Client: The target is a type II toxin-antitoxin system RelE/ParE family toxin from Pseudonocardiaceae.

Target sequence: MTYSVKVLRPARKVLEKLARAQPKHAEAIEDAIEDLAEEPRPRCGKPLTGVPGVWRIRVGGYRVCYTINDGELLVLVVTISTRDDVYQMLRRYLGQ

Starting nanobody: EVQLVESGGGLVQAGGSLRLSCVASGIDFSLLFIAWYRQPPGNERDWVATILNTIKAYADSVKGRFTVSRDNAKNTLYLQMNSLEPEDTATYYCWDLDSNIWGQGTLVTVSS

Modelled complex:
Amino acid sequence: MTYSVKVLRPARKVLEKLARAQPKHAEAIEDAIEDLAEEPRPRCGKPLTGVPGVWRIRVGGYRVCYTINDGELLVLVVTISTRDDVYQMLRRYLGQ
Amino acid sequence: EVQLVESGGGLVQAGGSLRLSCVASGIDFSLLFIAWYRQPPGNERDWVATILNTIKAYADSVKGRFTVSRDNAKNTLYLQMNSLEPEDTATYYCWDLDSNIWGQGTLVTVSS
Repeated sequence: MTYSVKVLRPARKVLEKLARAQPKHAEAIEDAIEDLAEEPRPRCGKPLTGVPGVWRIRVGGYRVCYTINDGELLVLVVTISTRDDVYQMLRRYLGQ
Repeated sequence: EVQLVESGGGLVQAGGSLRLSCVASGIDFSLLFIAWYRQPPGNERDWVATILNTIKAYADSVKGRFTVSRDNAKNTLYLQMNSLEPEDTATYYCWDLDSNIWGQGTLVTVSS
């Protein structure tokens, strides 16, 4: 099964900035995101501790945080970051 | 271009129920990281509930009483409010992270 992959604006902005500054890193992240369409739960991916329903993959020094909707066949990339404070912001919005 | 319109507010007695709607236009609702906030009279906006794809989260003050849901076919976010208390009196807003757009709000008044 192939999932649709959508990237929210905060993550898109990170990719756009990175594509200008470090295009090899941006390409690697884009490739990893595209691969989620075929396998949304890859071996290198993990559920995000303390934030139920959010998954994370690492690409270089970046964390790609996303959610999976198996019913709609949708992967939604929420944020891309090198910093752990993104996890705290997500947990606050999700009441964790 | 992107618009969020809340509706369903009104006057209700304590212990009652009310369902708010937030209708989106100009955006694919399935992509939304969207939340309900409320602004009590004379106070700042407080977070109420969030829906992110399949994930739902609630402020402690509304857990067990409020339920958020989404109907993608209708581009509509719902907030079901049960066991309402006078402290729930506020203008309720929906907010979309991706567009950073707020609705105009719908007033809920809970009388004792």

Consultant: All structures and outcomes here come from comparing computer predictions, and none is measured.

Client: Numbering the nanobody sequentially, what happens with L to D at position 31 plus N to V at position 53?

Consultant: Computed binding goes down sharply, leaving no reliable pose. In CDR1, L31 lay against target K6; in CDR2, N53 hydrogen-bonded to target T67 and touched L76. Either loss could be responsible, and neither edit is kept.

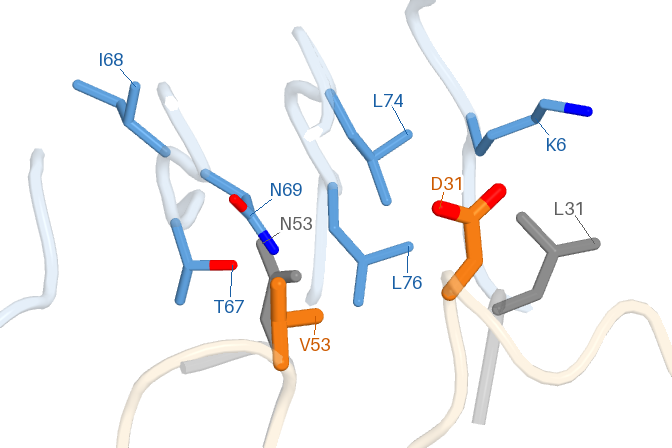
L to D at 31 and N to V at 53, overlaid on the parent pose near target K6, T67 and L76, with old side chains gray, new ones orange and target residues blue. Only one of the repeated predictions is pictured each time, with dashes for its possible hydrogen bonds; the text goes by what most predictions agree on, which may be fewer bonds.

Client: What about A to W at position 57?

Consultant: Computed binding holds steady, so A stays. The large CDR2 ring rests on target L94, as alanine already did, and finds no new partner.

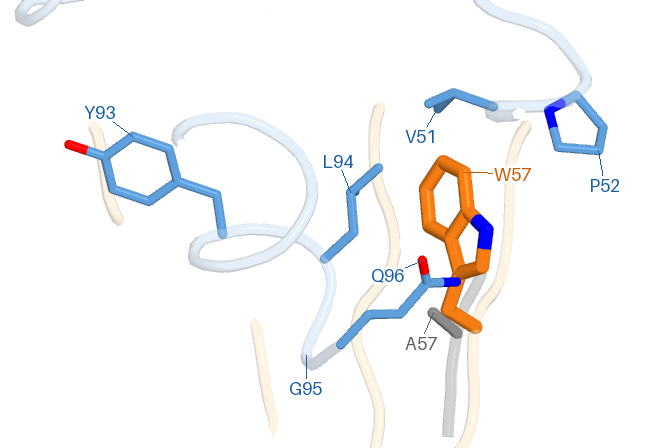
A to W at 57, beside target P52 and L94.

Client: And N to Y at position 53 with L to W at position 97?

Consultant: Computed binding goes down, and both are dropped. Y53 touches target L74 and L76 but lacks the hydrogen bond to T67. In CDR3, W97 gains contact with target P10, V78 and Y93 and bonds to the V78 backbone. A loss at 53 may mask a gain at 97, but this variant cannot separate them.

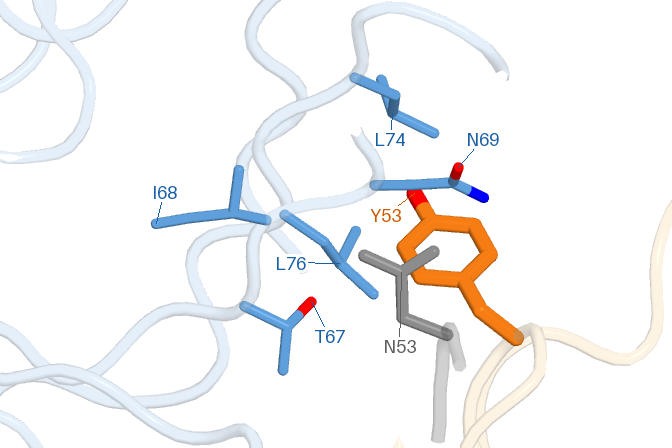
N to Y at 53, near target T67, L74 and L76.

Client: How does N to A at position 53 fare alone?

Consultant: Computed binding goes down steeply, with no dependable pose, so N stays. Alanine cannot make the side-chain hydrogen bond to target T67 and offers little surface to L76, suggesting that N53 is an anchor.

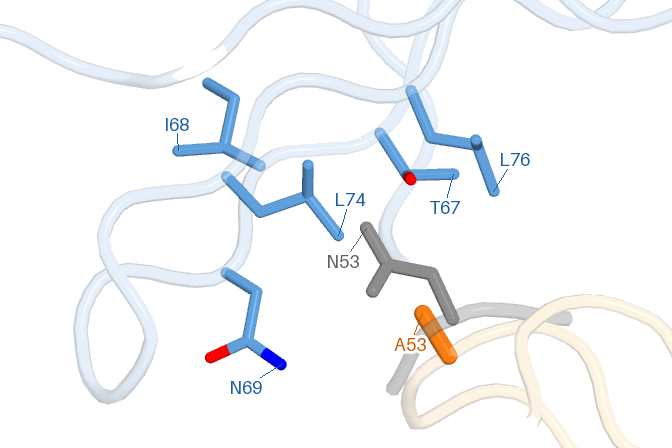
N to A at 53, near target T67 and L76.

Client: What does N to M at position 100 do?

Consultant: Computed binding is essentially unchanged, and the edit is left out. Neither side chain at this CDR3 position keeps a stable contact with the target.

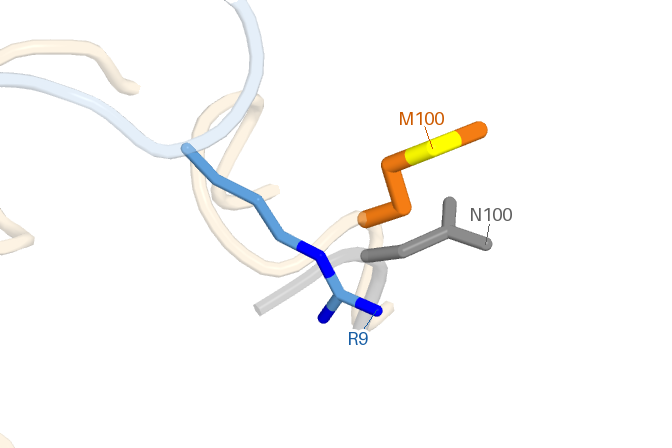
N to M at 100, with target R9.

Client: And D to K at position 98?

Consultant: Computed binding goes down a long way, and the pose becomes uncertain. In CDR3, D98 touched target L8 and R9, made backbone hydrogen bonds with R9 and formed a salt bridge with R12. A positive charge beside those arginines is probably repelled. D stays.

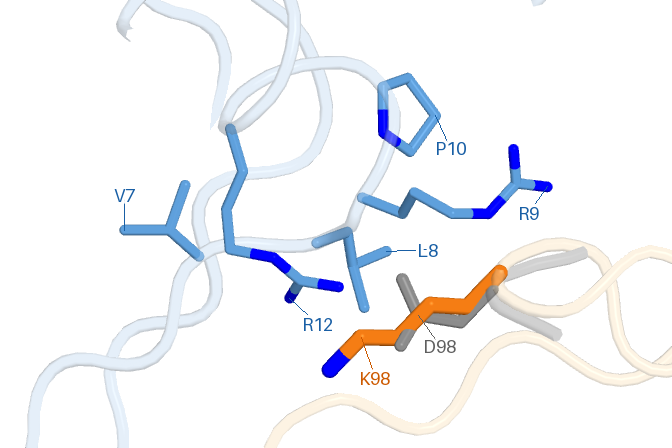
D to K at 98, overlaid on the parent pose near target L8, R9 and R12.

Client: What about L to Y at position 32 with T to N at position 54?

Consultant: Computed binding goes up, and this variant becomes the parent sequence. L32 in CDR1 had no lasting contact, whereas Y32 lies against target K6, L74 and L76, strand residues whose carbon-rich side chains suit a ring. N54 in CDR2 keeps threonine's contact with target N69 and adds a hydrogen bond to the I68 backbone. Framework R70 also gains a salt bridge with target E72. Either edit, or both, could account for the gain.

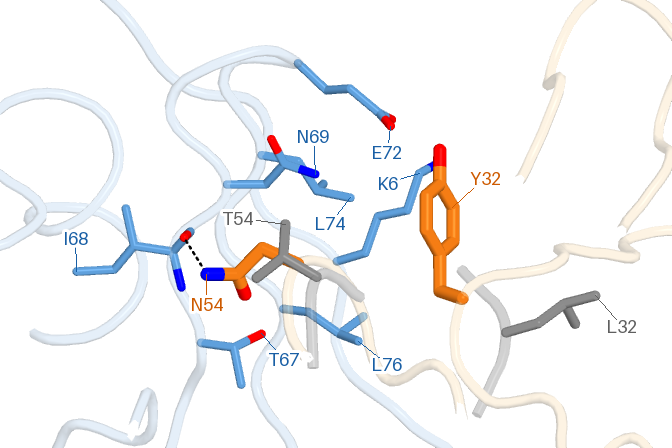
L to Y at 32 and T to N at 54, among target K6, I68, N69, L74 and L76.

Client: How about D to E at position 98?

Consultant: Computed binding stays level, so D is retained. E98 preserves the backbone bonds with target R9 and forms a salt bridge with R12, which the current parent sequence lacks. Either acid appears to suit this positive loop-to-helix stretch.

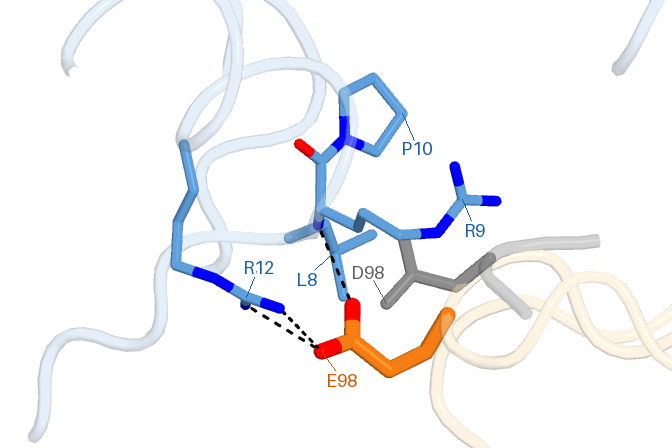
D to E at 98, near target R9 and R12.

Client: And N to E at position 53?

Consultant: Computed binding goes down, so the edit is discarded. E53 still touches target L76 but loses T67, and the salt bridge from binder R70 to target E72 disappears. A longer, charged side chain seems a poor fit here.

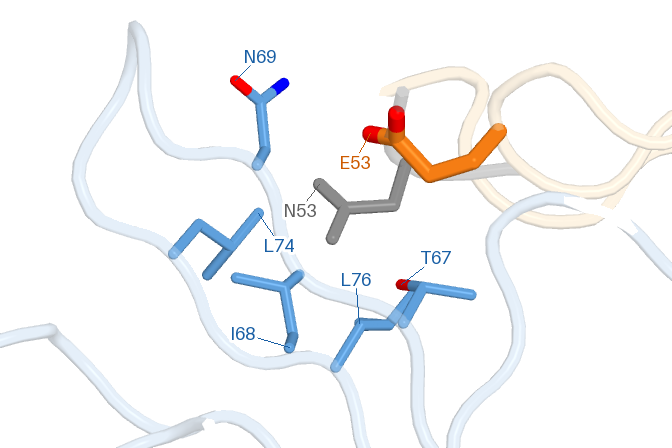
N to E at 53, near target T67 and L76.

Client: What comes of L to I at position 52 with N to Y at position 54?

Consultant: With this pair, computed binding goes down, and neither is kept. L52 in CDR2 spanned target T67, V78 and L94, while the differently branched I52 reaches only L94. Y54 touches target N69 but loses the bond to the I68 backbone. Both losses may contribute.

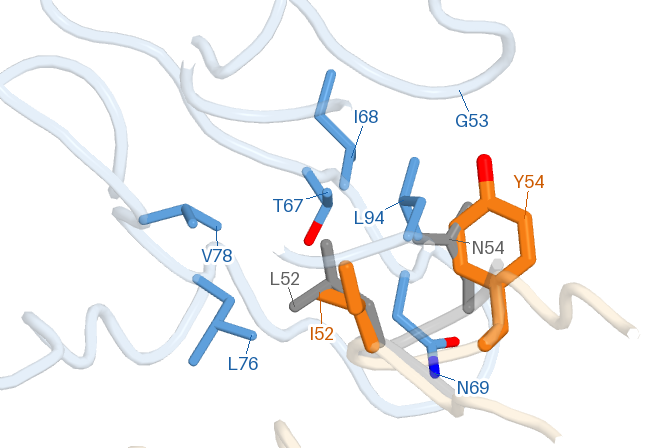
L to I at 52 and N to Y at 54, near target T67, I68, N69, V78 and L94.

Client: And L to M at position 97?

Consultant: There is no real change in computed binding, and L stays. Both greasy side chains touch only Y93 on the target.

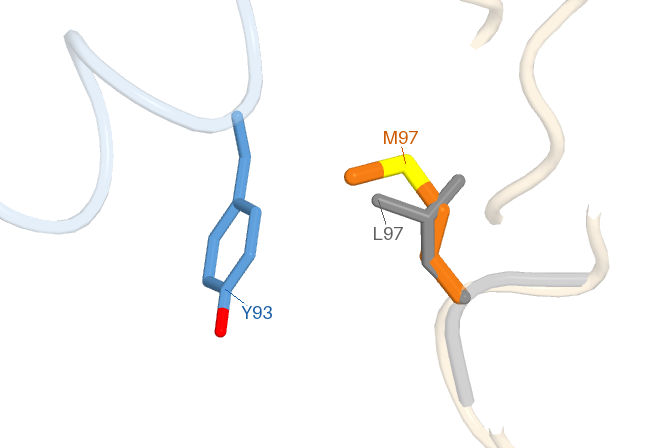
L to M at 97, beside target Y93.

Client: What about A to Y at position 57?

Consultant: Computed binding goes up, and Y57 joins the parent sequence. It keeps alanine's contact with target L94 and adds a hydrogen bond to the backbone of target P52. Tryptophan made no such bond in an earlier background, so a well-placed hydroxyl probably matters more than bulk.

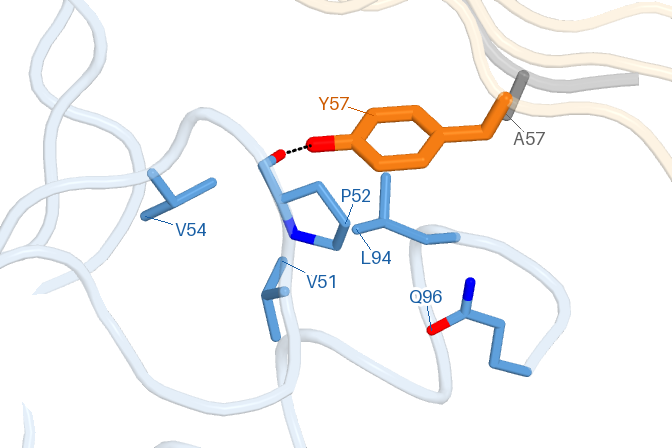
A to Y at 57, near target P52 and L94.

Client: How does N to I at position 53 fare?

Consultant: Computed binding goes down, so N remains. I53 touches target T67, N69, L74 and L76, but cannot replace the hydrogen bonds that N53 now makes to T67 and N69. Broader packing apparently does not compensate.

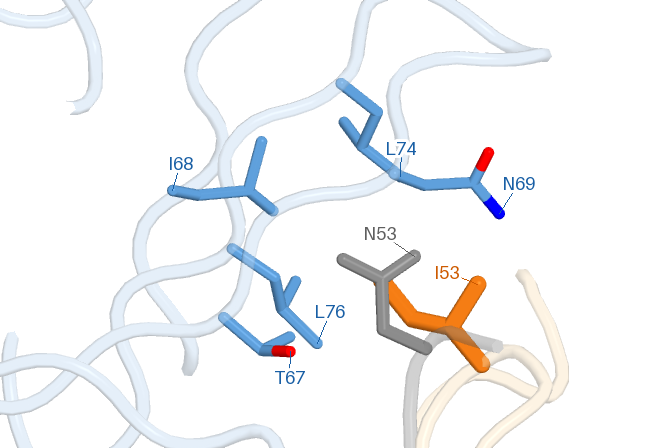
N to I at 53, among target T67, N69, L74 and L76.

Client: And Y to R at position 32 with D to A at position 98?

Consultant: Computed binding goes down heavily, no pose is trustworthy, and both are rejected. The variant removes the ring that lay on target K6, L74 and L76 and the acid beside target R9. It also makes the binder more positive opposite basic residues. Their separate effects are unknown.

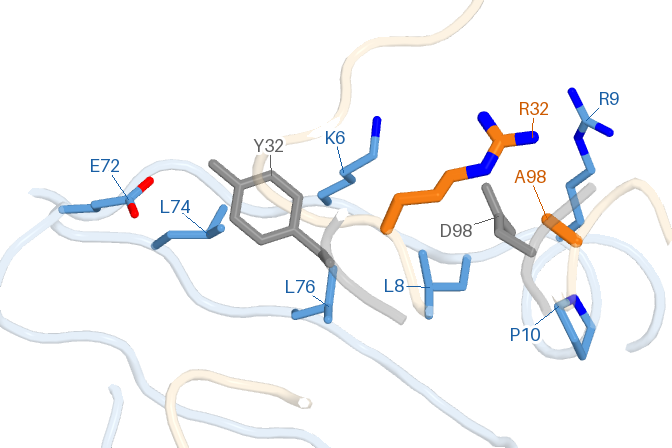
Y to R at 32 and D to A at 98, overlaid on the parent pose near target K6, R9, L74 and L76.

Client: What does L to Y at position 97 do?

Consultant: Computed binding goes up by a wide margin, making this the parent sequence. Leucine touched only target Y93. Tyrosine also reaches L8, P10 and V78, and hydrogen-bonds to the V78 backbone. Binder T50 and W95 gain contacts with target Y93 too. The ring seems to fill a hydrophobic pocket while satisfying a polar backbone group, which methionine did not achieve.

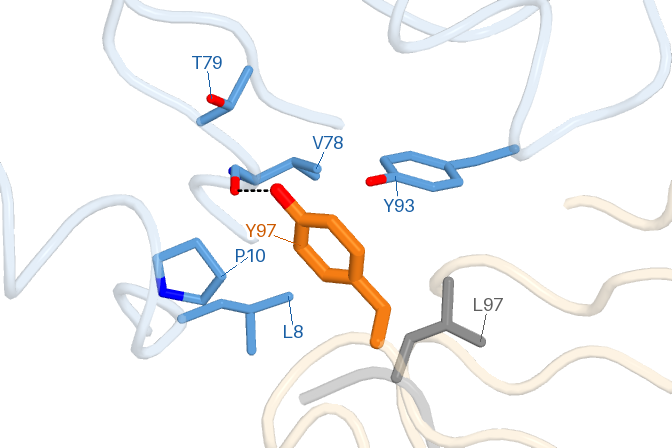
L to Y at 97, among target L8, P10, V78 and Y93.

Client: How about F to Y at position 29 with N to G at position 54?

Consultant: Computed binding hardly moves, and neither is adopted. F29 in CDR1 only grazed target R9, and Y29 has no stable contact. G54 just brushes target N69, while binder N53 gains backbone hydrogen bonds nearby. The side chain at 54 therefore looks dispensable here.

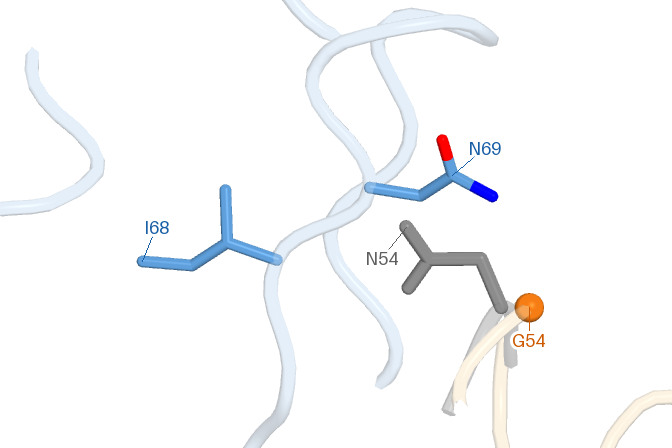
N to G at 54, near target I68 and N69.

Client: And N to T at position 53?

Consultant: Computed binding is about the same, so the parent sequence stands. T53 loses the bond to target N69 but keeps the hydrogen bond to T67 and the contact with L76. Only threonine among the replacements here shows that T67 bond, which suggests it is the important one.

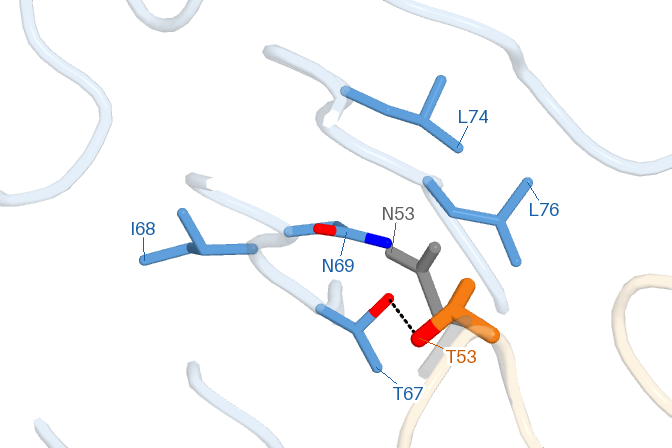
N to T at 53, near target T67, N69 and L76.

Client: What about I to A at position 34 with I to L at position 55?

Consultant: The pair leaves computed binding level and is not carried forward. Position 34 in CDR1 makes no steady target contact either way. In CDR2, L55 keeps target G53 but lets go of T67, apparently at little cost.

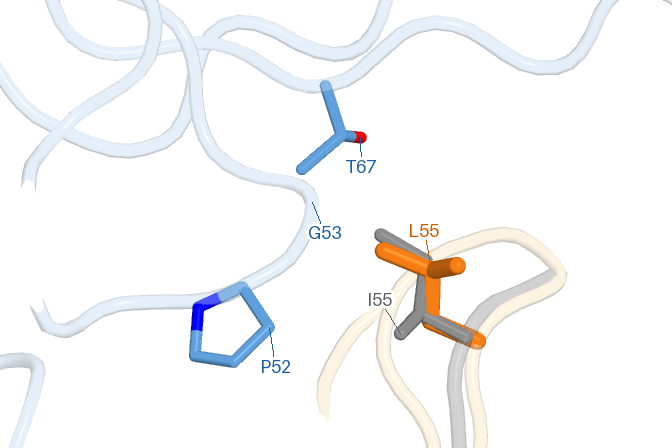
I to L at 55, near target G53 and T67.

Client: And L to F at position 52?

Consultant: Computed binding goes down, so L stays. F52 adds target V54 and V78 to leucine's contacts with T67 and L94. However, binder Y32 loses target K6, binder F33 loses L8, and binder T50 loses L94. The larger ring may push its neighbors out of place.

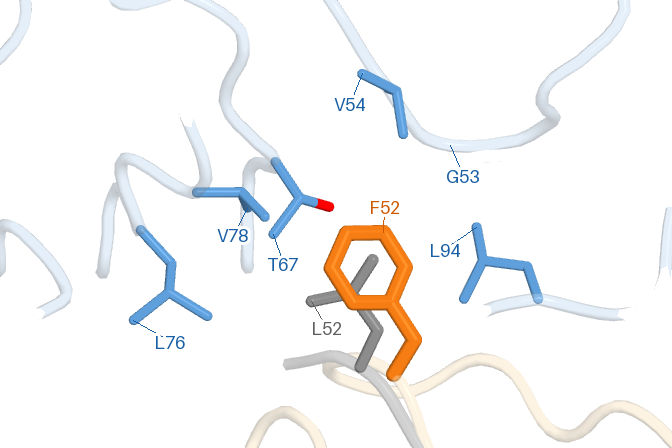
L to F at 52, among target V54, T67, V78 and L94.

Client: Which design is best overall?

Consultant: The one carrying L to Y at position 32, T to N at position 54, A to Y at position 57 and L to Y at position 97. Its computed binding is far above the start, and its interface is predicted with confidence.

Final sequence: EVQLVESGGGLVQAGGSLRLSCVASGIDFSLYFIAWYRQPPGNERDWVATILNNIKYYADSVKGRFTVSRDNAKNTLYLQMNSLEPEDTATYYCWDYDSNIWGQGTLVTVSS

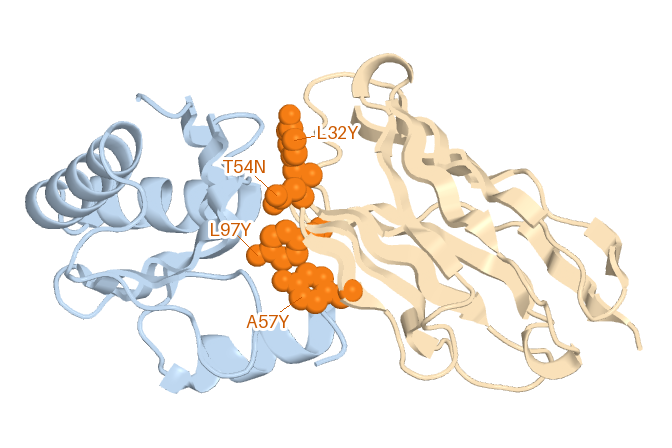
The whole final complex, with the target pale blue, the binder pale orange and side chains that differ from the start as orange spheres.

Client: So what does this target want from a binder?

Consultant: The predictions favor aromatic rings on its hydrophobic surfaces, with hydrogen bonds to exposed backbone. Binder Y97 is the clearest case, against target L8, P10, V78 and Y93, with binder F33 alongside. Binder Y57 covers target L94 and bonds to P52. Binder Y32 covers target K6, L74 and L76, though its benefit was never isolated.

They also favor a small polar residue at 53, N or T, bonding to target T67; leucine at 52; and an acid at 98, D or E, facing target R9 and R12. They argue against a positive charge at 98, a bulky ring at 52, and anything at 53 that gives up the T67 bond, even if it touches more of the target.